Client: The target is the xylose operon regulatory protein from Bremerella alba, possibly just one domain: MGAGQYLPPVGVVARRPTDFIAIEDELMRQALRFIDTNLHRSISVDDVAEALLISRRKLTTEFRKHLNRTVASEIQRLRIERVRRELLGTELTVKEIALSSGFVSLRTLNDAFSRVMNCTPREYRNATLGDRRDAQ

The starting minibinder is: SAEEVQELYAEAMELIRSSGLPRSIKAALANIVAKAAIDAFAIVQSEEEDRELKELESGEGEEEEQ

Modelled complex:
């Protein structure tokens, strides 16, 4: 039972899909749901806009308006955090994680991860889990 | 800026690495710092785009004499 804990989402917001006048909130709900459902695949801002049948500019404007974030930055934030969690919480190889990460390639994952974390995914895992292996 | 966030993250990780703290405590601290860096990076990216948008919309009155 110790490995199945739910992580509290950063920025858990009491925004409800039941708001009664929110057509623009409905677009935001659909966009966020699409991202969440498809994060494991290679999606882009264009893919989200196409799924919702709106322009990329409209989508970006709505994200700014409602979340004060760009679509791309939110997608990337979620991907990097998921990769980080999988590096620490699973035994999947970096290549296997990349296949389900939504990054278009292992190189793209490595570049994005390293830009934020200042080390490769493998280095991150080894530095963290090396202590755990020594303890066993 | 993004560079400042990355530099602060790198400095924090180096301080943790070079400390005399037990390895388990270093790992816990590194995890906290990593989460913070990911969040900060997304905020900086969003702010940079916002600044660029504002410059296009309102900064036109500050034209570079062009």
């Amino acid at each position: 039972m110790g490995a199945g804990q739910y992580l509290p989402p950063v920025g858990v917001v009491a925004r409800r899909p039941t708001d009664f006048i929110a057509i623009e909130d409905e677009l935001m709900r659909q966009a966020l749901r699409f991202i969440d459902t498809n994060l494991h695949r290679s999606i882009s801002v264009d893919d989200v806009a196409e799924a919702l049948l709106i322009s990329r500019r409209k989508l970006t404007t709505e994200f700014r308006k409602h979340l004060n974030r760009t679509v791309a930055s939110e997608i990337q934030r979620l991907r990097i955090e998921r990769v980080r969690r999988e590096l620490l919480g699973t035994e999947l190889t970096v290549k296997e994680i990349a296949l389900s990460s939504g990054f278009v390639s292992l190189r793209t994952l490595n570049d994005a991860f390293s830009r934020v974390m200042n080390c490769t995914p493998r280095e991150y895992r080894n530095a963290t889990l090396g202590d755990r292996r020594d303890a066993q | 800026s993004a560079e400042e966030v990355q530099e602060l993250y790198a400095e924090a990780m180096e301080l943790i690495r070079s400390s005399g703290l037990p390895r388990s405590i270093k790992a816990a601290l590194a995890n906290i710092v990593a989460k913070a860096a990911i969040d900060a990076f997304a905020i900086v990216q969003s702010e940079e785009e916002d600044r660029e948008l504002k410059e296009l919309e309102s900064g036109e009155g500050e034209e570079e004499e062009q």

Consultant: Nothing here is measured in a lab; structures and outcomes alike are computed predictions.

Client: I'm tempted to drop the binder variant Asp39→Asn/Ala42→Trp/Glu49→Lys. Would I miss a better binder?

Consultant: No, predicted binding declines, and no reliable pose emerges. In the starting design, our template, Asp39 forms a salt bridge with target Arg77, Ala42 rests against that arginine, and Glu49 touches target Thr70. Lost charge or added bulk could be responsible.

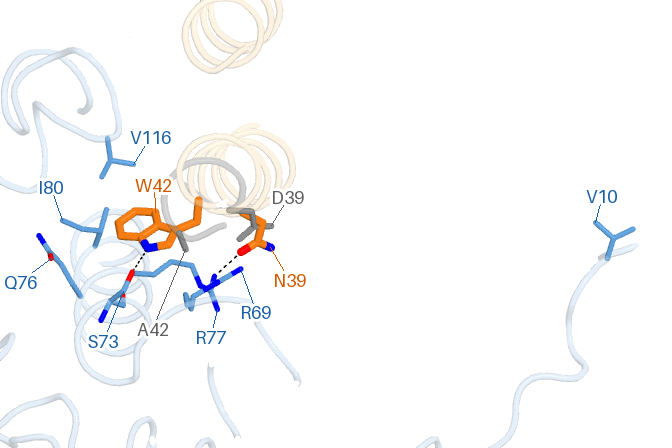
Ala42→Trp and Asp39→Asn near target Arg69, Ser73 and Arg77, with old side chains gray, new ones orange and target residues blue. These views use one predicted model apiece and draw its polar contacts as dashes; the description keeps to bonds found in a majority of the models.

Client: What's Gln6→Met/Asp50→Ala likely to do to binding?

Consultant: Likely diminish it sharply, leaving the pose uncertain. Gln6, in the first helix, hydrogen-bonds to the target's Arg115 backbone, while Asp50, in the second, pairs with target Arg64. Neither nonpolar replacement can reproduce those bonds.

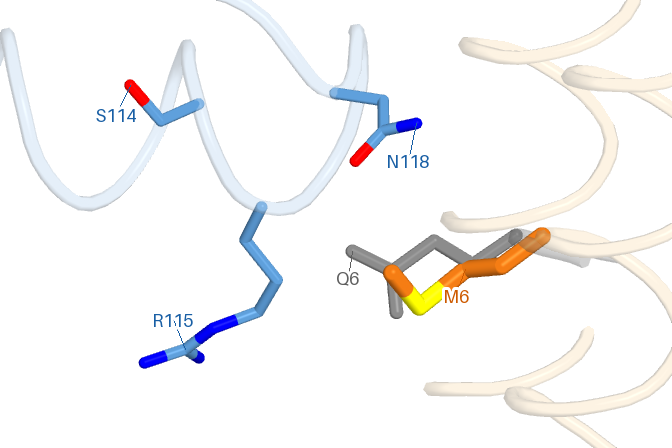
Gln6→Met beside target Ser114, Arg115 and Asn118.

Client: Rate Phe41→Arg as positive, negative or null for affinity.

Consultant: Null, most likely. Like phenylalanine, arginine lies against target Arg115 and Val116. It adds a hydrogen bond to the Arg115 backbone but brings two positive charges together, perhaps cancelling the gain.

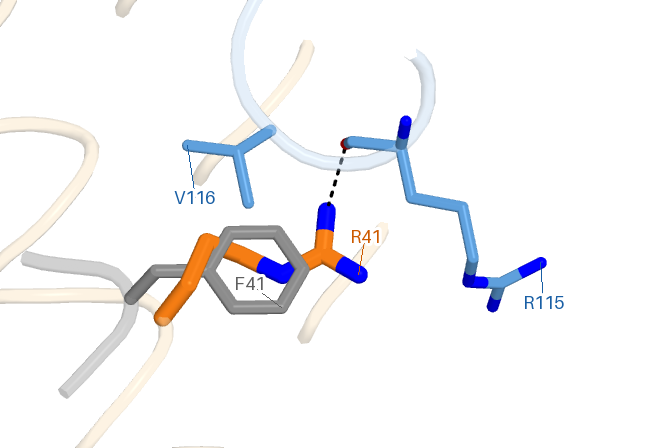
Phe41→Arg with target Arg115 and Val116.

Client: Would skipping Ile38→Leu/Ala42→Gln/Ser46→Thr/Asp50→Glu cost me a better binder?

Consultant: No, modelled binding falls, with no dependable pose. Ile38 nestles among target Arg77, Ile80, Val116 and Met117, and Ser46 hydrogen-bonds to target Arg64, Thr70 and Ser73. Even modest reshaping may spoil that fit, though no single replacement can be blamed.

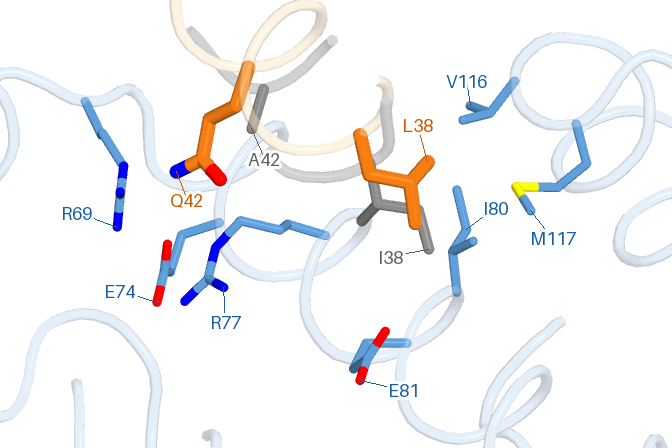
Ile38→Leu and Ala42→Gln overlaid on the template's pose, near target Arg77, Ile80 and Val116.

Client: What should Glu49→Lys do alone?

Consultant: Probably weaken binding greatly; the model cannot place the binder with confidence. Glu49's contact with target Thr70 hardly explains so much. I infer that its negative charge suits this arginine-rich surface, which would repel lysine.

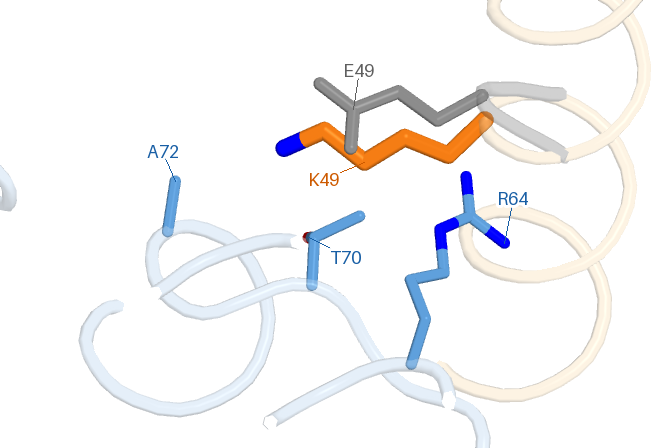
Glu49→Lys overlaid on the template's pose, near target Arg64, Thr70 and Ala72.

Client: How do you rate Gln6→Asn/Ala37→Asn/Ile38→Thr/Asp50→Gln?

Consultant: Strongly negative, most likely, with no settled pose. Ala37 only grazes target Val116, but threonine offers less nonpolar surface than Ile38, and neutral glutamine cannot keep Asp50's salt bridge to target Arg64. Either loss could matter.

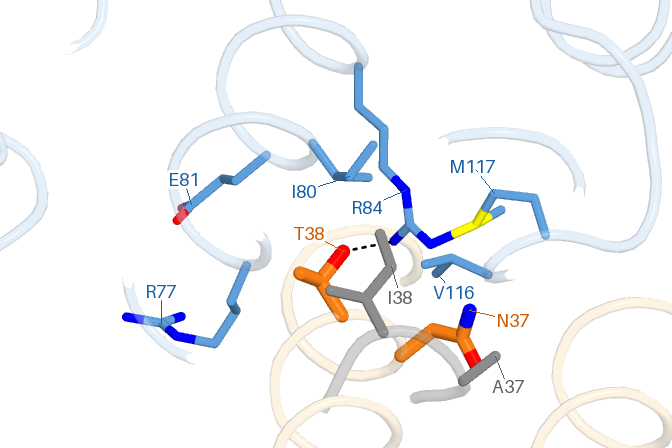
Ile38→Thr and Ala37→Asn near target Ile80, Val116 and Met117.

Client: If I drop Asn31→Asp/Phe41→Trp, do I miss anything?

Consultant: Yes, keep it; it is predicted to bind better and becomes the template. Position 31's hydrogen bond to target Arg84 turns into a salt bridge. Trp41 retains target Val116 and trades Arg115 for Gln76. Charge pairing and the broader ring may both help, despite binder Arg23 losing its bridge to target Asp131.

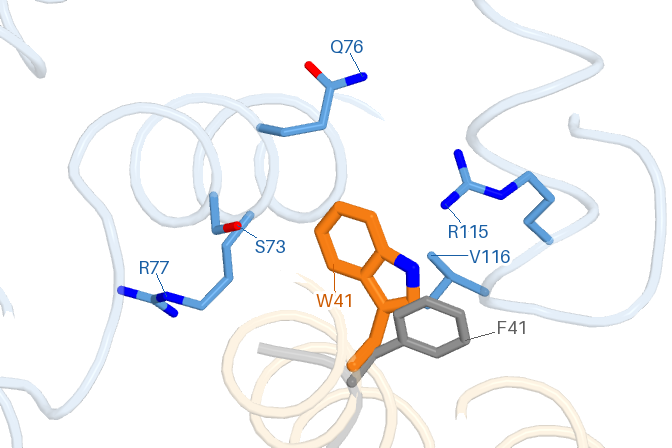
Phe41→Trp near target Gln76, Arg115 and Val116.

Client: What's the likely effect of Ala10→Ser/Arg23→Thr/Asp31→Phe/Lys35→Arg?

Consultant: Much weaker predicted binding, without a credible pose. Ala10 and Arg23 only brush the target, and position 35 stays positive beside target Arg85. My main suspect is Phe31, which cannot form the salt bridge to target Arg84.

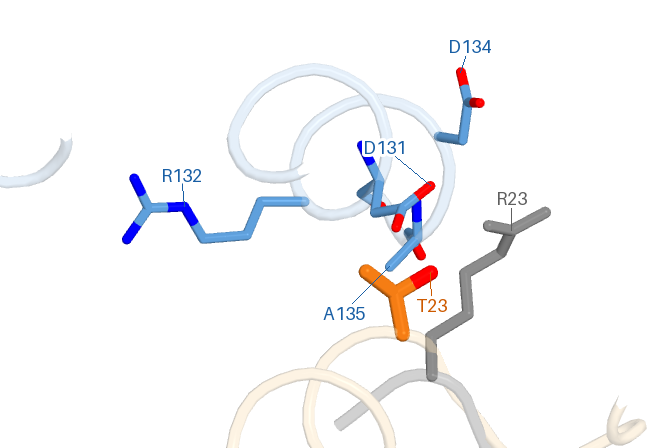
Arg23→Thr overlaid on the template's pose, near target Asp131 and Arg132.

Client: Rate Asp31→Tyr/Asp39→Phe for affinity.

Consultant: Very negative, in all likelihood, and the pose is unresolved. These aspartates pair with target Arg84 and Arg77 respectively. Aromatic rings can stack on arginine, but apparently cannot stand in for both charges here.

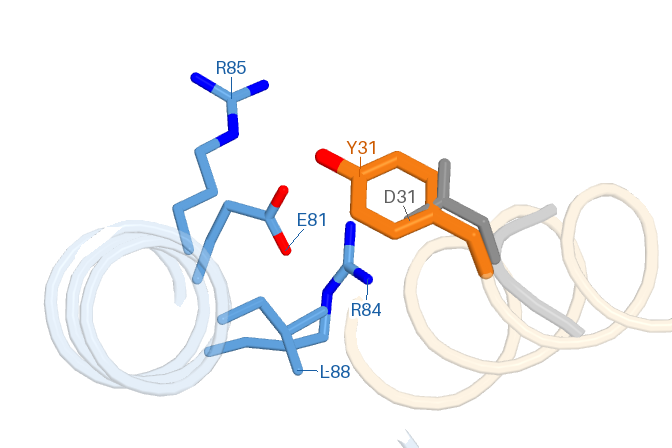
Asp31→Tyr overlaid on the template's pose, near target Arg84, Arg85 and Leu88.

Client: Can I safely leave out Asp31→Gln/Ala34→Tyr/Asp39→Tyr/Ile43→Leu?

Consultant: Yes, computed binding plunges, and no firm pose remains. The same two salt bridges are forfeited, and tyrosine may crowd the spot where Ala34 meets target Arg84. Ile43 has only glancing contact with target Asn68 and Arg69.

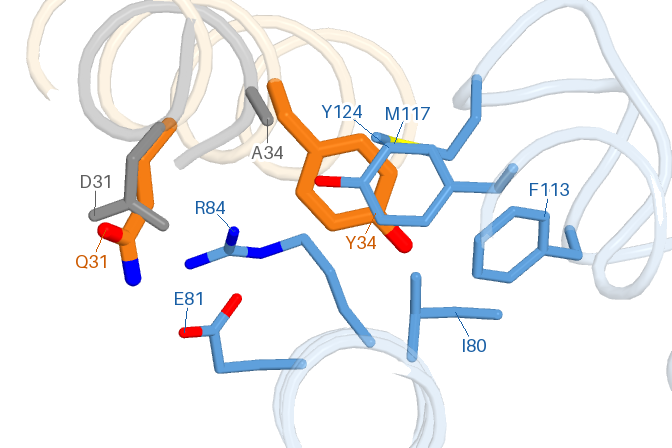
Ala34→Tyr and Asp31→Gln overlaid on the template's pose, near target Arg84, Met117 and Tyr124.

Client: What's Ala10→Gly likely to do?

Consultant: Likely nothing. Alanine just skims target Asn118, and glycine makes no lasting contact, so the methyl group seems dispensable. The template stays.

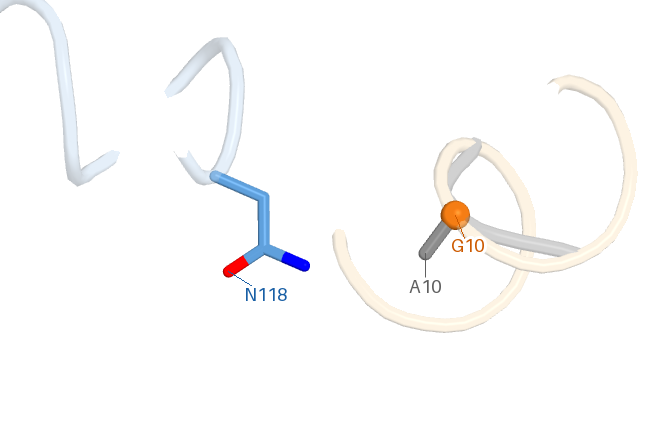
Ala10→Gly beside target Asn118.

Client: Is Ile38→Pro/Ser46→Thr positive, negative or null?

Consultant: Heavily negative, most likely, with no trustworthy pose. Proline would remove Ile38's fit against target Ile80, Val116 and Met117 and could kink the helix. Threonine at least retains a hydroxyl where Ser46 bonds to target Thr70 and Ser73.

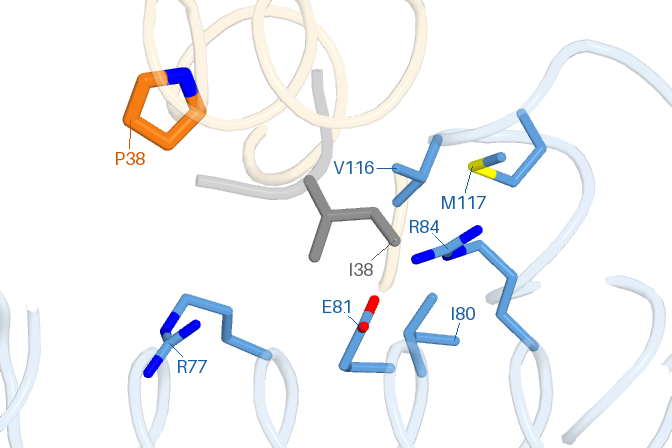
Ile38→Pro overlaid on the template's pose, near target Ile80, Val116 and Met117.

Client: Would cutting Ala10→Leu/Ile38→Met lose me a better binder?

Consultant: No, expected binding drops steeply, and the placement is uncertain. Leucine adds bulk beside target Asn118, while flexible methionine replaces a branched side chain in the nonpolar patch. Ile38's shape may matter, although no variant isolates it.

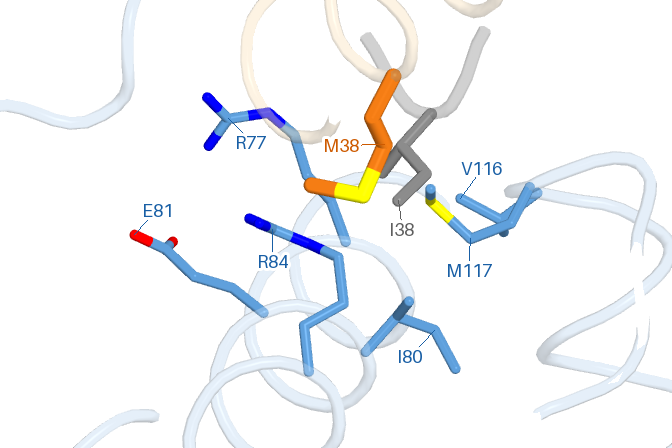
Ile38→Met among target Arg77, Ile80, Val116 and Met117.

Client: What do you expect from Gln6→Ser/Glu14→Arg/Arg23→Glu?

Consultant: It likely enhances binding, so it becomes the template. Ser6 keeps the hydrogen bond to the target's Arg115 backbone but gives up Gln6's contacts with Ser114 and Asn118; binder Ala10 now rests on Asn118. Neither Arg14 nor Glu23 steadily touches the target, so the contacts leave the gain largely unexplained.

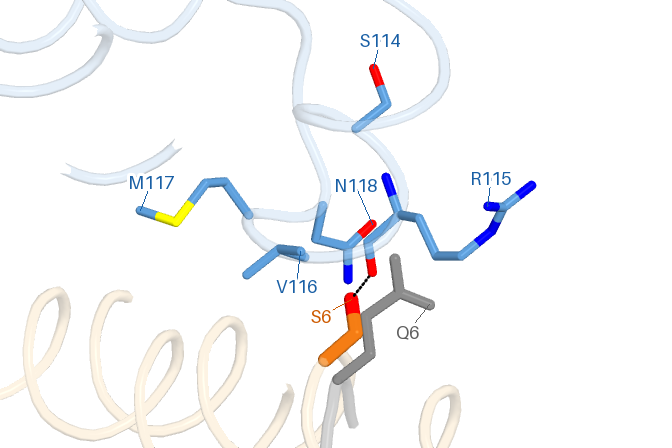
Gln6→Ser near target Ser114, Arg115 and Asn118.

Client: Your rating for Ile43→Asp?

Consultant: Positive, most likely, and it is carried into the template. Where isoleucine merely grazes target Asn68 and Arg69, aspartate forms a salt bridge with Arg69. Pairing another target arginine with an acid plausibly explains the gain.

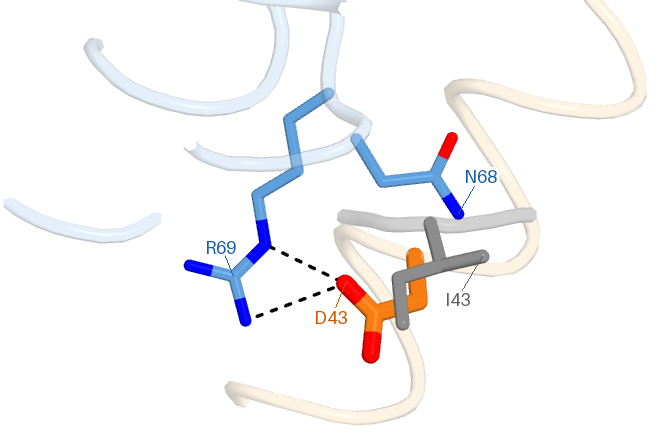
Ile43→Asp with target Asn68 and Arg69.

Client: I might drop Asp31→Ala/Ser46→Thr/Glu49→Met/Gln66→Arg. Would I miss a better binder?

Consultant: No, it is predicted to bind far worse, with no convincing pose. Ala31 cannot pair with target Arg84, and Met49 cannot replace Glu49's hydrogen bonds to target Thr70 and Ser73. Gln66 has no steady contact, but arginine there makes the binder still less negative.

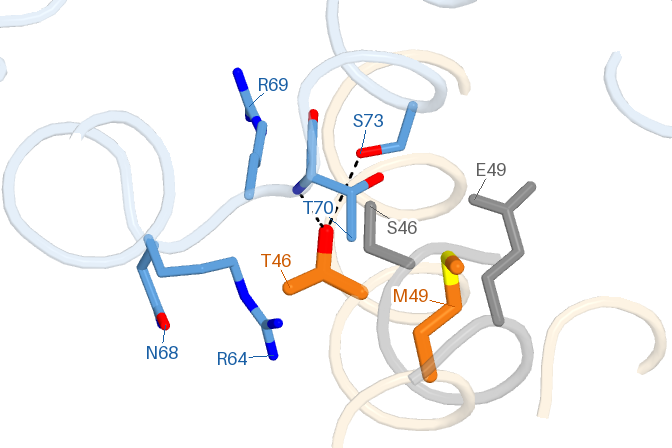
Ser46→Thr and Glu49→Met near target Arg69, Thr70 and Ser73.

Client: What's Ala10→Arg/Ser46→Thr likely to do to binding?

Consultant: Likely diminish it. Arg10 touches target Asn118, as alanine does. Thr46 keeps serine's contacts with target Arg69 and Thr70 and adds Arg64 and Ser73, while binder Glu49 loses its bond to Ser73. That lost bond or the added positive charge may outweigh the new contacts.

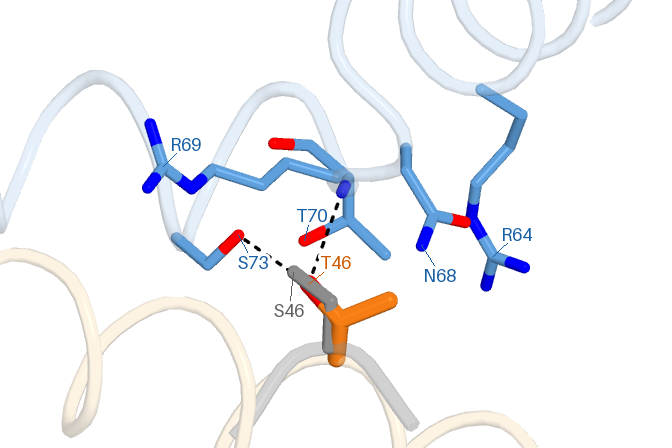
Ser46→Thr near target Arg64, Arg69, Thr70 and Ser73.

Client: Rate Ala10→Gly/Met13→Phe/Ala30→Ile/Ala34→Gly.

Consultant: Positive, most likely, making it the template. Met13 and Ala30 have no steady contacts, whereas Phe13 lies against target Cys119, Glu123, Tyr124 and Ala127, and Ile30 against Tyr124 and Ala127. The glycines touch the target only lightly and may let the helices approach, as binder Arg14 now hydrogen-bonds to target Asn118. The new nonpolar packing probably helps, though credit cannot be divided.

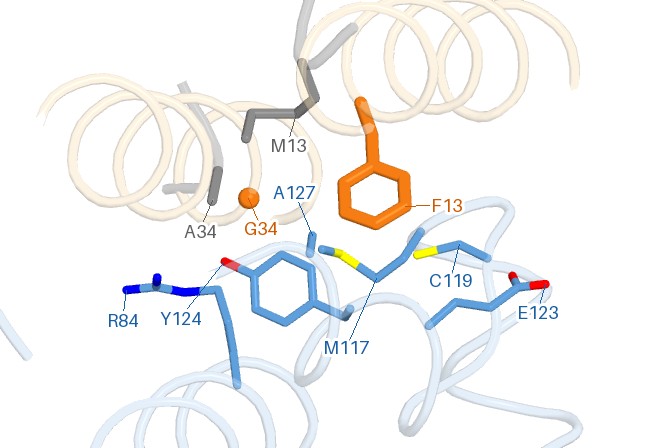
Met13→Phe and Ala34→Gly near target Arg84, Cys119, Tyr124 and Ala127.

Client: Which design is best overall?

Consultant: That last template, with a confidently modelled interface and far better predicted binding than the start: SAEEVSELYGEAFRLIRSSGLPESIKAALIDIVGKAAIDAWADVQSEEEDRELKELESGEGEEEEQ

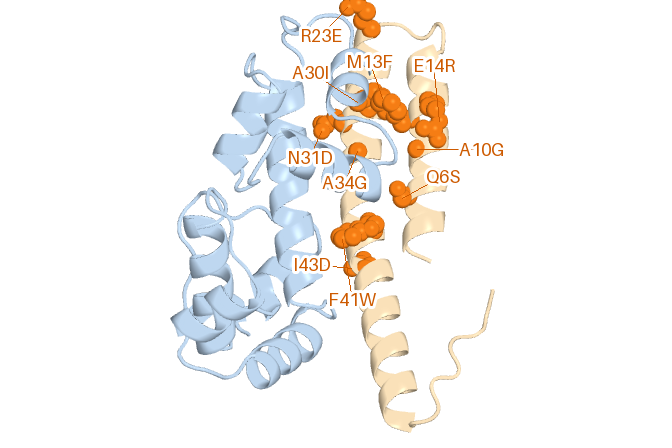
The final complex, with the target pale blue, the binder pale orange and side chains changed from the start as orange spheres.

Client: So what does this target want?

Consultant: The predictions favor acids facing its arginines: binder Asp31 with Arg84, Asp39 with Arg77, Asp43 with Arg69 and Asp50 with Arg64. Glu49 and Ser46 supply hydrogen bonds to target Thr70.

They also favor fitted nonpolar side chains: Ile38 against target Ile80, Val116 and Met117, Trp41 against Gln76 and Val116, and Phe13 and Ile30 against Tyr124 and Ala127. Binder positions 10, 34 and 42 stay small, while Ser6 and Arg14 hydrogen-bond around target Asn118.

The clearest thing to avoid is lysine at binder position 49. Removing the interface acids, reshaping Ile38 or enlarging those small residues also looks unfavorable, though that evidence comes from combined replacements.